Q: A leucine on a helix of the target sits among several side chains of this nanobody. The target is the molybdopterin synthase sulfur carrier subunit from Planctomycetota.

Target sequence: MTFTVKLFAAMRDLAGSDTVEVELPDGTTVGDLRREIAKQIPLARTLLLRSNIAVNHEAAENEQPLQTADEVAVIPPVSGG

Starting nanobody: QVQLQESGGGLVQAGGSLRLSCAASGRTFNIVSVGWFRKAPGKEREFVAAIRLETGIIYYADSVKGRFAFSRDNAKNTVYLQMNSLKPEDTAVYYCVAVKYLGDDDDDDDFEDYWGQGTQVTVSS

Here is the predicted structure of the unmutated complex.
């Protein structure tokens, strides 16, 4: 499975792109996707820990399985400032 | 452990240039990424620029693209940030960061971040 993961705000800056391509085996989860992004952009690990992963426009838990047609985005936290 | 030493900060007039350096020492094997962040008073720490060492890909924050240039000297374990066309809004403490892979093939969370002490950049109007 290959996902074109949408990136916003600080995640977009850290990646240098509006998206990141993530290749994952069938049967993987949101948590696996988060870990793969962290491997591709290691400086983003701290921000990723504080970020939500949205699947089809809804926040998803790390245990949620991914499907090939899922739309995935990284939603960084809303800054209090 | 990795030790990072920043240098090259200072006071400069708007439109001027500075070159920051970050020298790494200690156990520097398996560093996978090196970058620069900055912290201004009253603002959150923000990303400036970084390199992914495996691919050589360099990334910049939108606010510095075209004005800042990241480079490296692998023989000296040193990275540089050339800052041109400086603006008062670039005033901040600039921190170097290195990410080290510490795990084996089975450990997904075996990265560690090492930060320098920071170097002050002040841009006067």
């Amino acid at each position: 499975m290959t996902f074109t993961v949408k990136l916003f705000a600080a995640m977009r800056d850290l990646a240098g792109s509006d998206t990141v391509e993530v290749e994952l085996p069938d049967g993987t989860t949101v948590g696996d996707l988060r870990r793969e992004i962290a491997k591709q952009i290691p400086l983003a690990r701290t921000l990723l820990l504080r970020s939500n992963i949205a699947v089809n426009h809804e926040a998803a838990e790390n245990e949620q399985p991914l499907q090939t047609a899922d739309e995935v985005a990284v939603i960084p936290p809303v800054s209090g400032g | 452990q990795v030790q990072l030493q920043e240098s090259g900060g200072g006071l400069v007039q708007a439109g001027g240039s500075l070159r920051l350096s970050c020298a790494a020492s200690g156990r520097t094997f398996n560093i996978v990424s090196v970058g620069w962040f900055r912290k201004a008073p009253g603002k959150e720490r923000e990303f400036v620029a970084a390199i992914r060492l495996e691919t050589g890909i360099i990334y910049y924050a939108d606010s510095v693209k075209g004005r800042f240039a990241f480079s490296r000297d692998n023989a000296k374990n040193t990275v540089y940030l050339q800052m041109n066309s400086l603006k008062p809004e670039d005033t901040a403490v600039y921190y170097c960061v290195a990410v080290k892979y510490l795990g084996d093939d089975d450990d997904d969370d075996d990265f560690e971040d090492y930060w320098g002490q920071g170097t002050q950049v002040t841009v006067s109007s």

How do they meet?

A: All structures and outcomes here come from prediction rather than measurement, and real binding may differ. Numbering runs sequentially along each chain, not by an antibody scheme. That leucine, target Leu43, rests against binder Ser33, Phe37, Val97 and Val99. Nearby, binder Asp113 forms a salt bridge with target Arg45, while binder Phe47 and Tyr59 cover the target stretch from Asp13 to Gly16.

Q: Each round mutates the incumbent, the best binder so far. What does Asp109→Asn do in CDR3?

A: Asp109 has no steady target contact, and the mutation is predicted to be advantageous. Asn109 lies against target Lys39, and binder Phe37 gains contact with target Leu14. Removing a charge from a very acidic loop may help it settle. This becomes the incumbent.

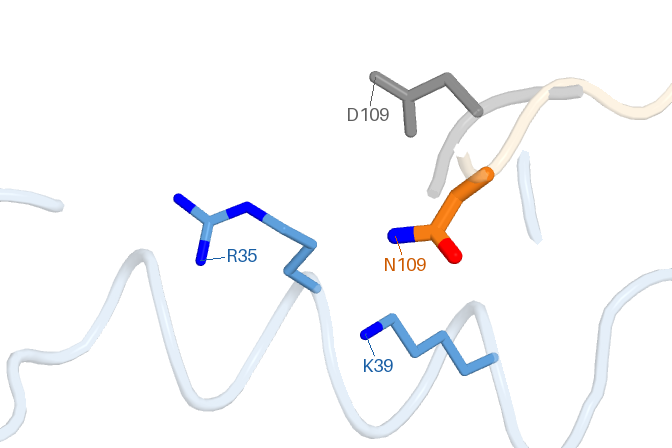
Asp109→Asn near target Arg35 and Lys39, with the old binder overlaid on the new pose, the old side chain gray, the new one orange and target residues blue. Each close-up shows one of several predicted models, with close polar atoms joined by dashes; the text counts only contacts that most of the models share.

Q: And Phe111→Met, in the same loop?

A: Phe111 leans on target Pro42 and Arg45. Replacing it is predicted to be damaging, so it stays. Methionine keeps both partners, but elsewhere binder Tyr59 loses its hold on target Leu14, while binder Arg52 gains a hydrogen bond to target Gln40. That trade may be unfavorable.

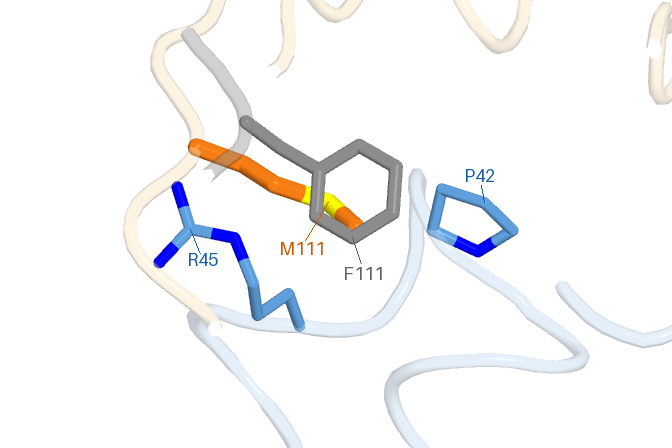
Phe111→Met beside target Pro42 and Arg45.

Q: What about Arg52→Gly/Tyr59→Phe/Phe111→Leu/Asp113→Ser?

A: In CDR2, Arg52 and Tyr59 hydrogen-bond to the backbone of target Ala15 and Leu14, respectively. Phe111 covers target Pro42 and Arg45, and Asp113 pairs with that arginine. The set is predicted to be severely damaging. No reliable binding arrangement emerges, plausibly because several polar anchors vanish together.

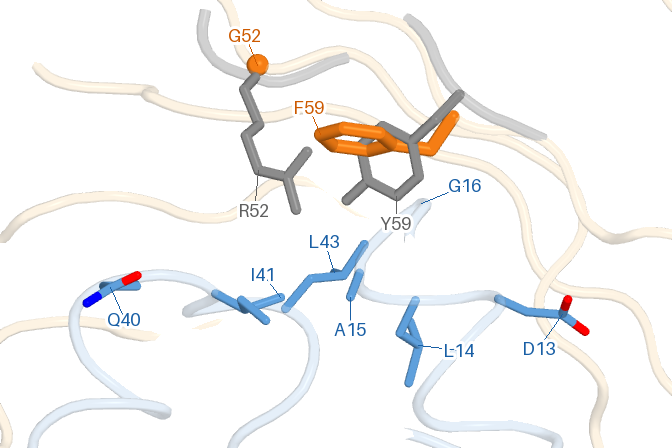
Tyr59→Phe and Arg52→Gly, overlaid on the earlier pose near target Leu14, Ala15 and Gln40.

Q: How does Thr55→Arg/Tyr59→Thr/Glu112→Tyr fare?

A: Thr55 has no stable partner, Tyr59 spans target Leu14 to Gly16, and Glu112 grazes target Arg45. The combination is predicted to be advantageous and is carried forward. Thr59 keeps the hydrogen bond to the target's Leu14 backbone, while Arg55 and Tyr112 make no lasting contact. Binder Arg52 gains packing against target Ile41 and Pro42, though some framework contact is lost. A smaller hydroxyl-bearing residue may let CDR2 sit better, but no mutation is isolated.

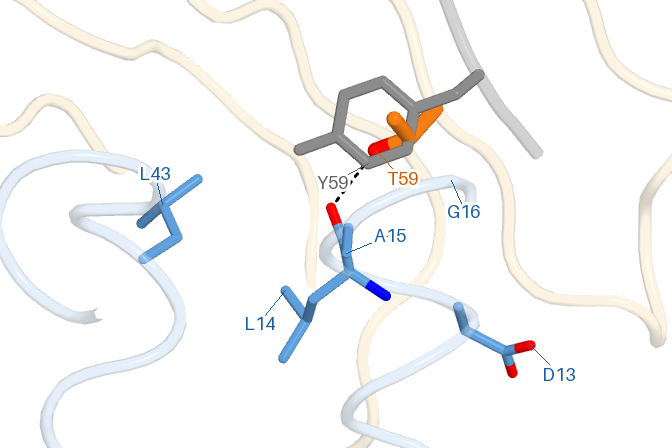
Tyr59→Thr beside target Leu14, Ala15 and Gly16.

Q: What happens with Phe111→Val?

A: The ring now touches target Lys39, Pro42 and Arg45. Valine is predicted to be very damaging, leaving the nanobody without a dependable placement. Its short, branched side chain probably cannot reach across this patch.

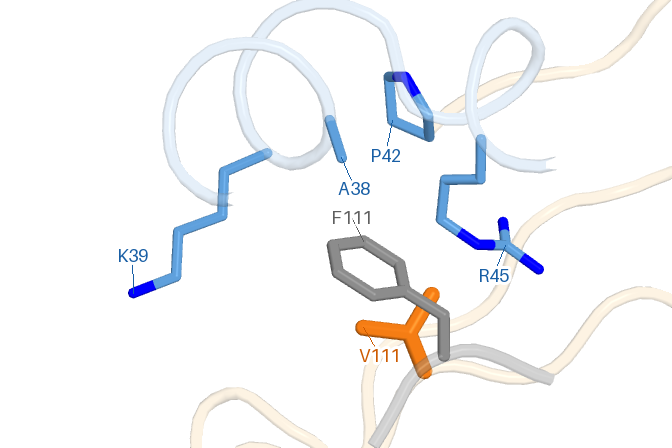
Phe111→Val, overlaid on the earlier pose near target Lys39, Pro42 and Arg45.

Q: And Gly35→Ser/Tyr101→Arg/Asp104→Asn?

A: Gly35 in CDR1 brushes target Leu43, and the two CDR3 residues skim target Lys39. Together the mutations are predicted to be highly damaging, with no convincing complex. Serine might crowd the leucine, or the charge changes might disfavor the lysine's approach.

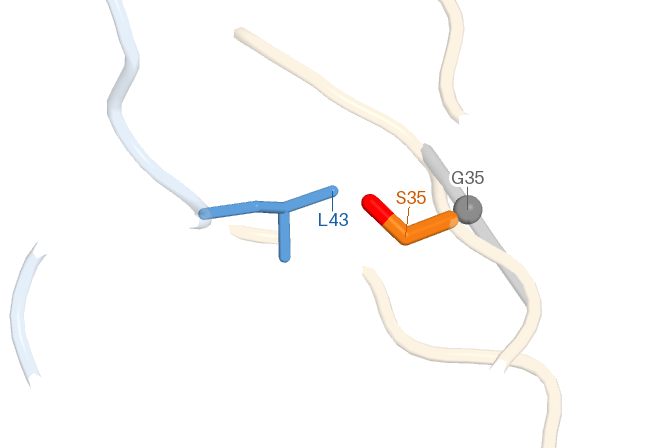
Gly35→Ser, overlaid on the earlier pose beside target Leu43.

Q: What comes of Val32→Arg/Ala50→Val/Asp107→Leu/Asp113→Arg?

A: Val32 rests on target Pro42, Ala50 and Asp107 lightly touch target Leu43 and Lys39 respectively, and Asp113 pairs with target Arg45. The predicted effect is severely damaging. The binder cannot be placed with confidence. Repulsion between the new Arg113 and target Arg45 is one plausible cause, and added bulk around the helix is another.

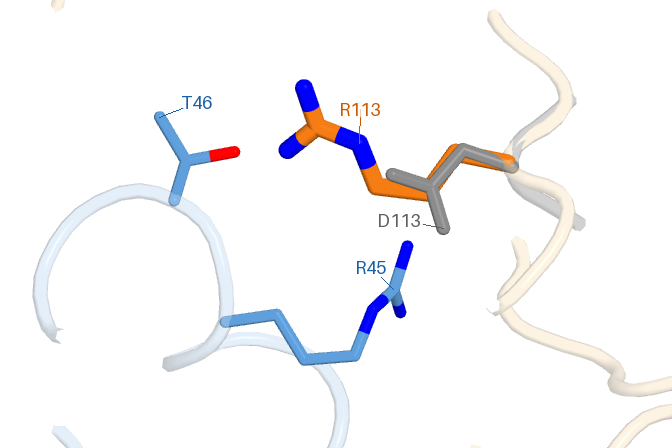
Asp113→Arg, overlaid on the earlier pose near target Arg45 and Thr46.

Q: What does Phe111→Met do on the present incumbent?

A: Phe111 still contacts target Lys39, Pro42 and Arg45. This time methionine is predicted to be advantageous, and it is kept. It lies against the proline and arginine and adds a backbone hydrogen bond to the latter. The background differs from the earlier attempt only at binder positions 55, 59 and 112, so those changes apparently let a flexible side chain fit better. A mutation's value can reverse with its surroundings.

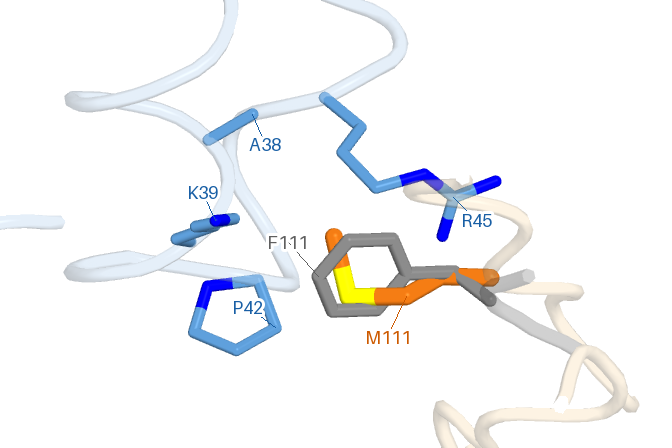
Phe111→Met among target Lys39, Pro42 and Arg45.

Q: How about Arg52→Asn/Thr59→Tyr/Tyr101→Lys/Tyr112→Glu?

A: Arg52 hydrogen-bonds to the target backbone at Ala15 and Gln40, as Thr59 does at Leu14. Tyr101 has no steady partner, and Tyr112 just reaches target Arg45. This round is predicted to be strongly damaging and yields no trustworthy pose. Disturbing both CDR2 anchors at once may be responsible.

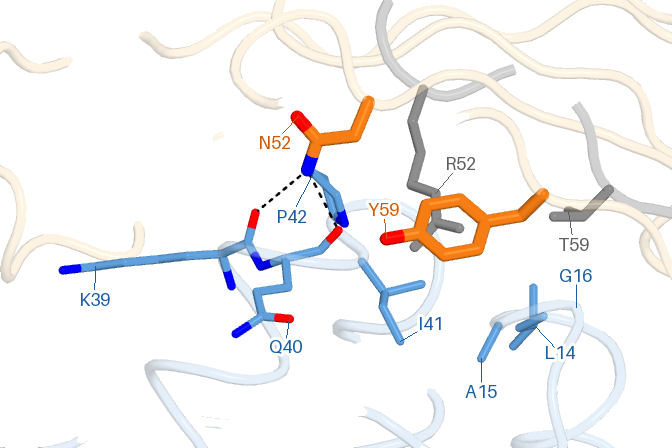
Arg52→Asn and Thr59→Tyr with target Leu14, Ala15 and Gln40.

Q: What does Ala50→Ser change in CDR2?

A: Ala50 sits at the fringe of target Leu43. Serine is predicted to be damaging, although it makes the same marginal contact. The contacts do not explain this; perhaps a hydroxyl is poorly suited to the leucine's nonpolar surroundings.

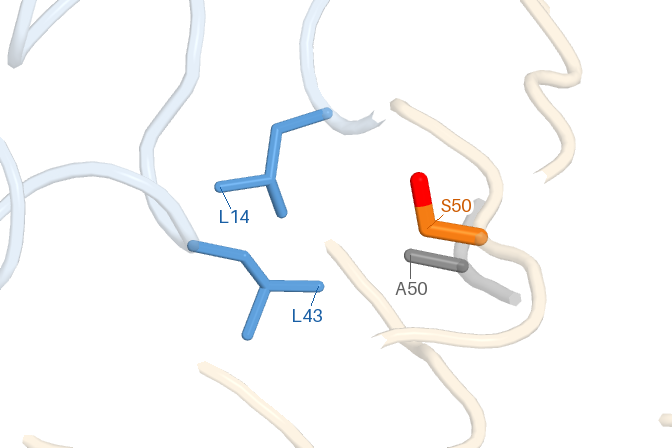
Ala50→Ser near target Leu14 and Leu43.

Q: And Phe29→Ser/Thr59→Tyr/Tyr101→Asp/Asn109→Asp?

A: Of these, only Thr59 steadily engages the target, at Leu14 and Gly16. The set is predicted to be very damaging. The nanobody adopts a different pose, with Tyr59 on target Pro42 and Asp101 touching target Thr46 and forming a salt bridge to target Arg50. The new contacts apparently do not make up for leaving the earlier arrangement.

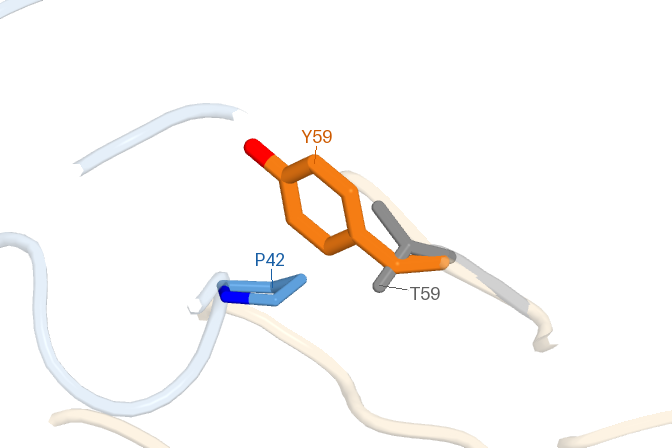
Thr59→Tyr near target Pro42, with the old binder overlaid on the new pose.

Q: What follows from Val32→Met in CDR1?

A: Val32 sits against target Pro42, and lengthening it is predicted to be severely damaging. Met32 still touches the proline, but binder Met111 no longer does, and binder Asp113 gains a hydrogen bond to target Thr46. The larger residue may disrupt packing that several side chains share.

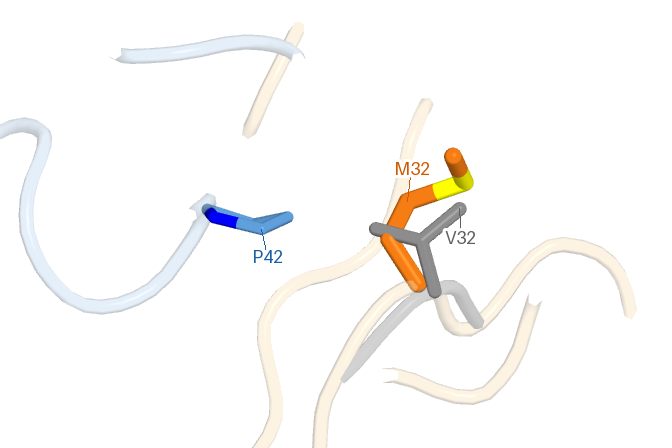
Val32→Met beside target Pro42.

Q: How does Arg52→Asn/Glu54→Ile/Ile57→Lys/Thr59→Tyr turn out?

A: All lie in CDR2. Arg52 and Thr59 hold the target backbone, whereas Glu54 and Ile57 have no regular partners. This combination is predicted to be highly damaging, and no credible docking results. It shares its mutations at 52 and 59 with an earlier damaging set, which casts suspicion on them without separating them.

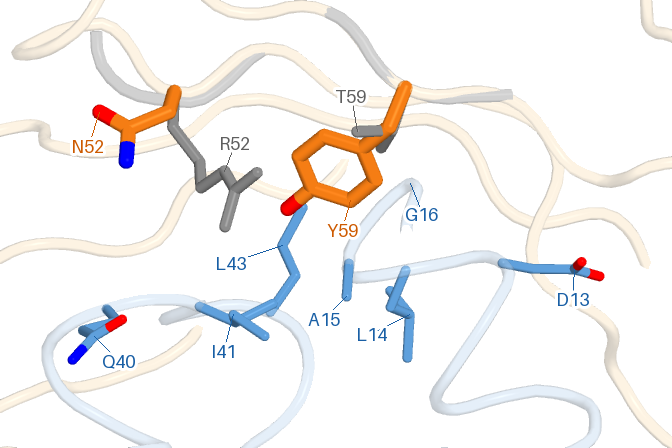
Arg52→Asn and Thr59→Tyr, overlaid on the earlier pose near target Leu14, Ala15 and Gln40.

Q: What about Asp113→Glu?

A: Asp113 makes the salt bridge to target Arg45. Despite the conserved charge, the swap is predicted to be damaging. Glu113 hydrogen-bonds to target Thr46 instead, suggesting that an extra methylene carries the carboxylate out of position for the arginine.

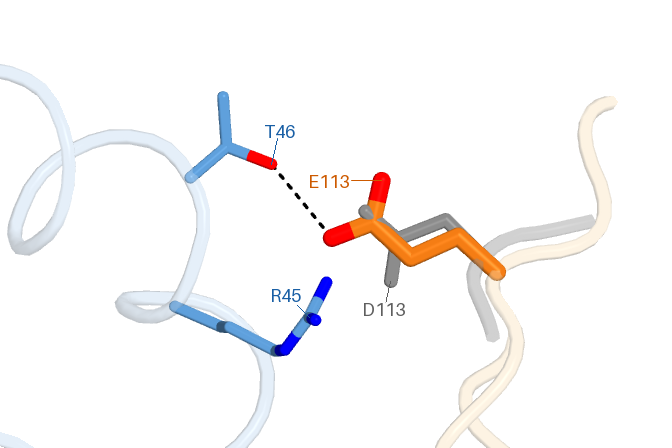
Asp113→Glu beside target Arg45 and Thr46.

Q: And Arg52→Ser alone?

A: Arg52 bonds to the backbone of target Ala15 and Gln40 and lies along target Ile41 and Pro42. Serine is predicted to be strongly damaging. It makes no persistent contact, probably being too short to reach either stretch of the target.

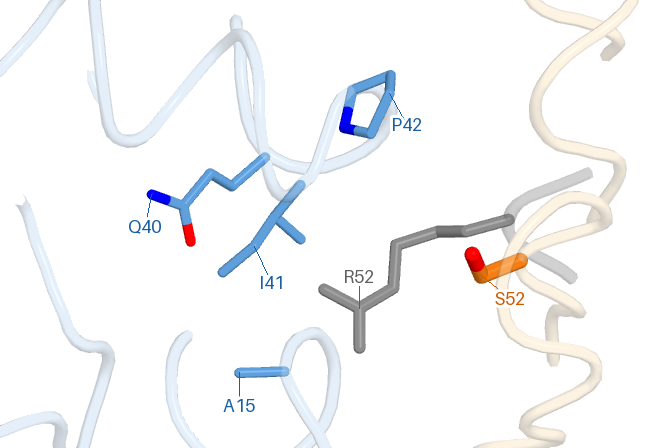
Arg52→Ser near target Ala15, Gln40, Ile41 and Pro42.

Q: What does Arg52→Asn/Glu54→Ile/Ile57→Lys/Tyr101→Lys do?

A: Arg52 bridges those same stretches, and the other three lack steady contacts. The set is predicted to be advantageous and becomes the incumbent. Asn52 keeps the bond to target Gln40, Ile54 meets target Pro42, and Lys57 hydrogen-bonds to the backbone of target Ala15 and Gly16. Binder Arg55 now also bonds to target Ala15. Lys101 stays unengaged, and binder Met111 loses its backbone bond.

Several residues seem to share the old arginine's work, with positive side chains suiting the backbone carbonyls at a helix end. The similar, damaging CDR2 set differs only in having tyrosines at 59 and 101, so one or both of those positions matter.

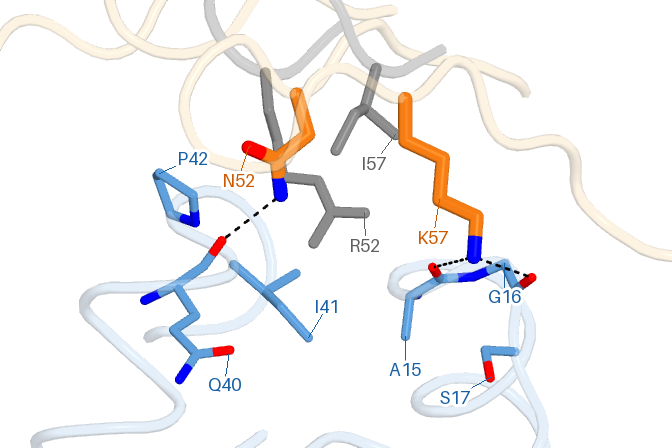
Arg52→Asn and Ile57→Lys near target Ala15, Gly16 and Gln40.

Q: How does Gly103→Ser fare in CDR3?

A: Gly103 has no consistent contact with the target. The mutation is predicted to be tolerated, with essentially no change, and the incumbent stays. Serine finds no partner either, which probably explains the indifference.

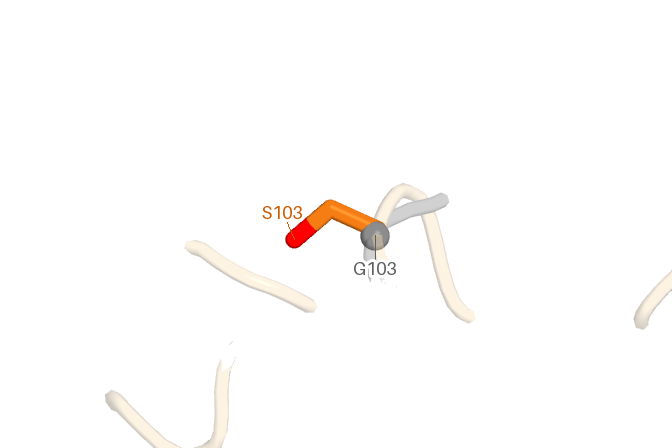
Gly103→Ser, with no target residue close enough to draw.

Q: And Thr59→Tyr/Asp106→Pro/Asn109→Asp?

A: Thr59 bonds to the backbone of target Leu14, Asp106 makes a backbone hydrogen bond to target Lys39, and Asn109 grazes that lysine. The predicted result is very damaging. Both bonds disappear: Tyr59 lies over target Ala15 and Gly16, Pro106 has no stable partner, and Asp109 touches target Arg35. Binder Lys57 also loses target Gly16, perhaps displaced by the tyrosine ring, though the other mutations may contribute.

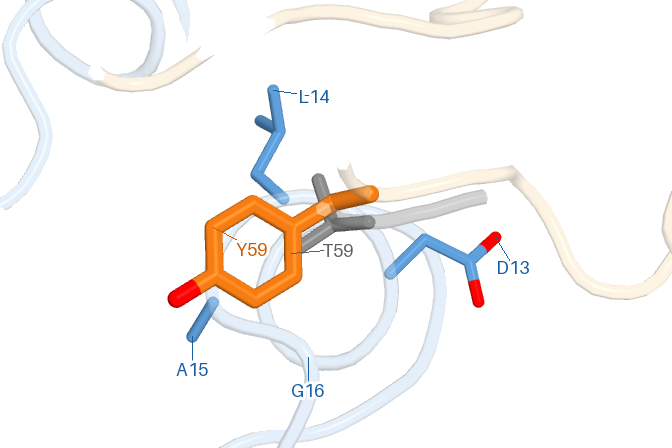
Thr59→Tyr beside target Leu14, Ala15 and Gly16.

Q: Which design comes out best overall?

A: The best carries Arg52→Asn/Glu54→Ile/Thr55→Arg/Ile57→Lys/Tyr59→Thr/Tyr101→Lys/Asp109→Asn/Phe111→Met/Glu112→Tyr. It is predicted to be far better than the start, with a confidently modelled interface.

Final nanobody: QVQLQESGGGLVQAGGSLRLSCAASGRTFNIVSVGWFRKAPGKEREFVAAINLIRGKITYADSVKGRFAFSRDNAKNTVYLQMNSLKPEDTAVYYCVAVKKLGDDDDDNDMYDYWGQGTQVTVSS

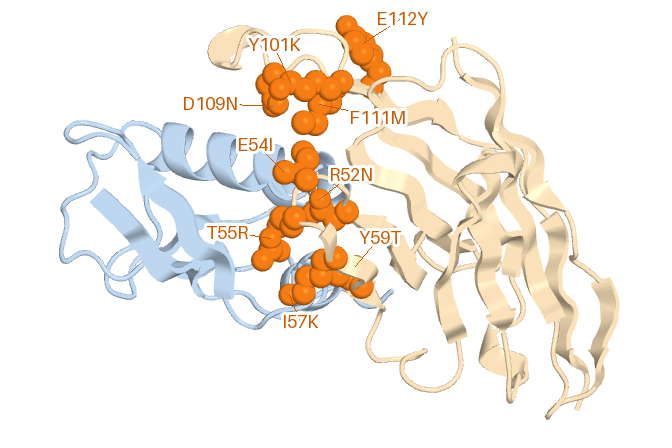
The whole final complex, with the target pale blue, the binder pale orange and side chains that differ from the start as orange spheres.

Q: So what does this target want from a binder?

A: The predictions favor a snug, mostly nonpolar cradle for target Pro42 and Leu43, built from binder Val32, Ser33, Phe37, Ile54, Val97, Val99 and Met111. Position 111 suits methionine or phenylalanine, depending on the background.

They also favor hydrogen-bond donors facing the target's exposed backbone: binder Asn52 for target Gln40, and binder Arg55, Lys57 and Thr59 for target Leu14 to Gly16. Binder Asp113 supplies the preferred short acid for target Arg45. In the framework, Phe47 covers target Asp13 and Leu14, while Glu44 and Asp62 pair with target Arg50 and Arg12, though no round tests these.

The predictions argue against methionine at binder position 32, serine at 50 or 52, valine at 111 and glutamate at 113. Every set that restores Tyr59 is also strongly disfavored, although that mutation never comes alone, so compact threonine is the better-supported choice there.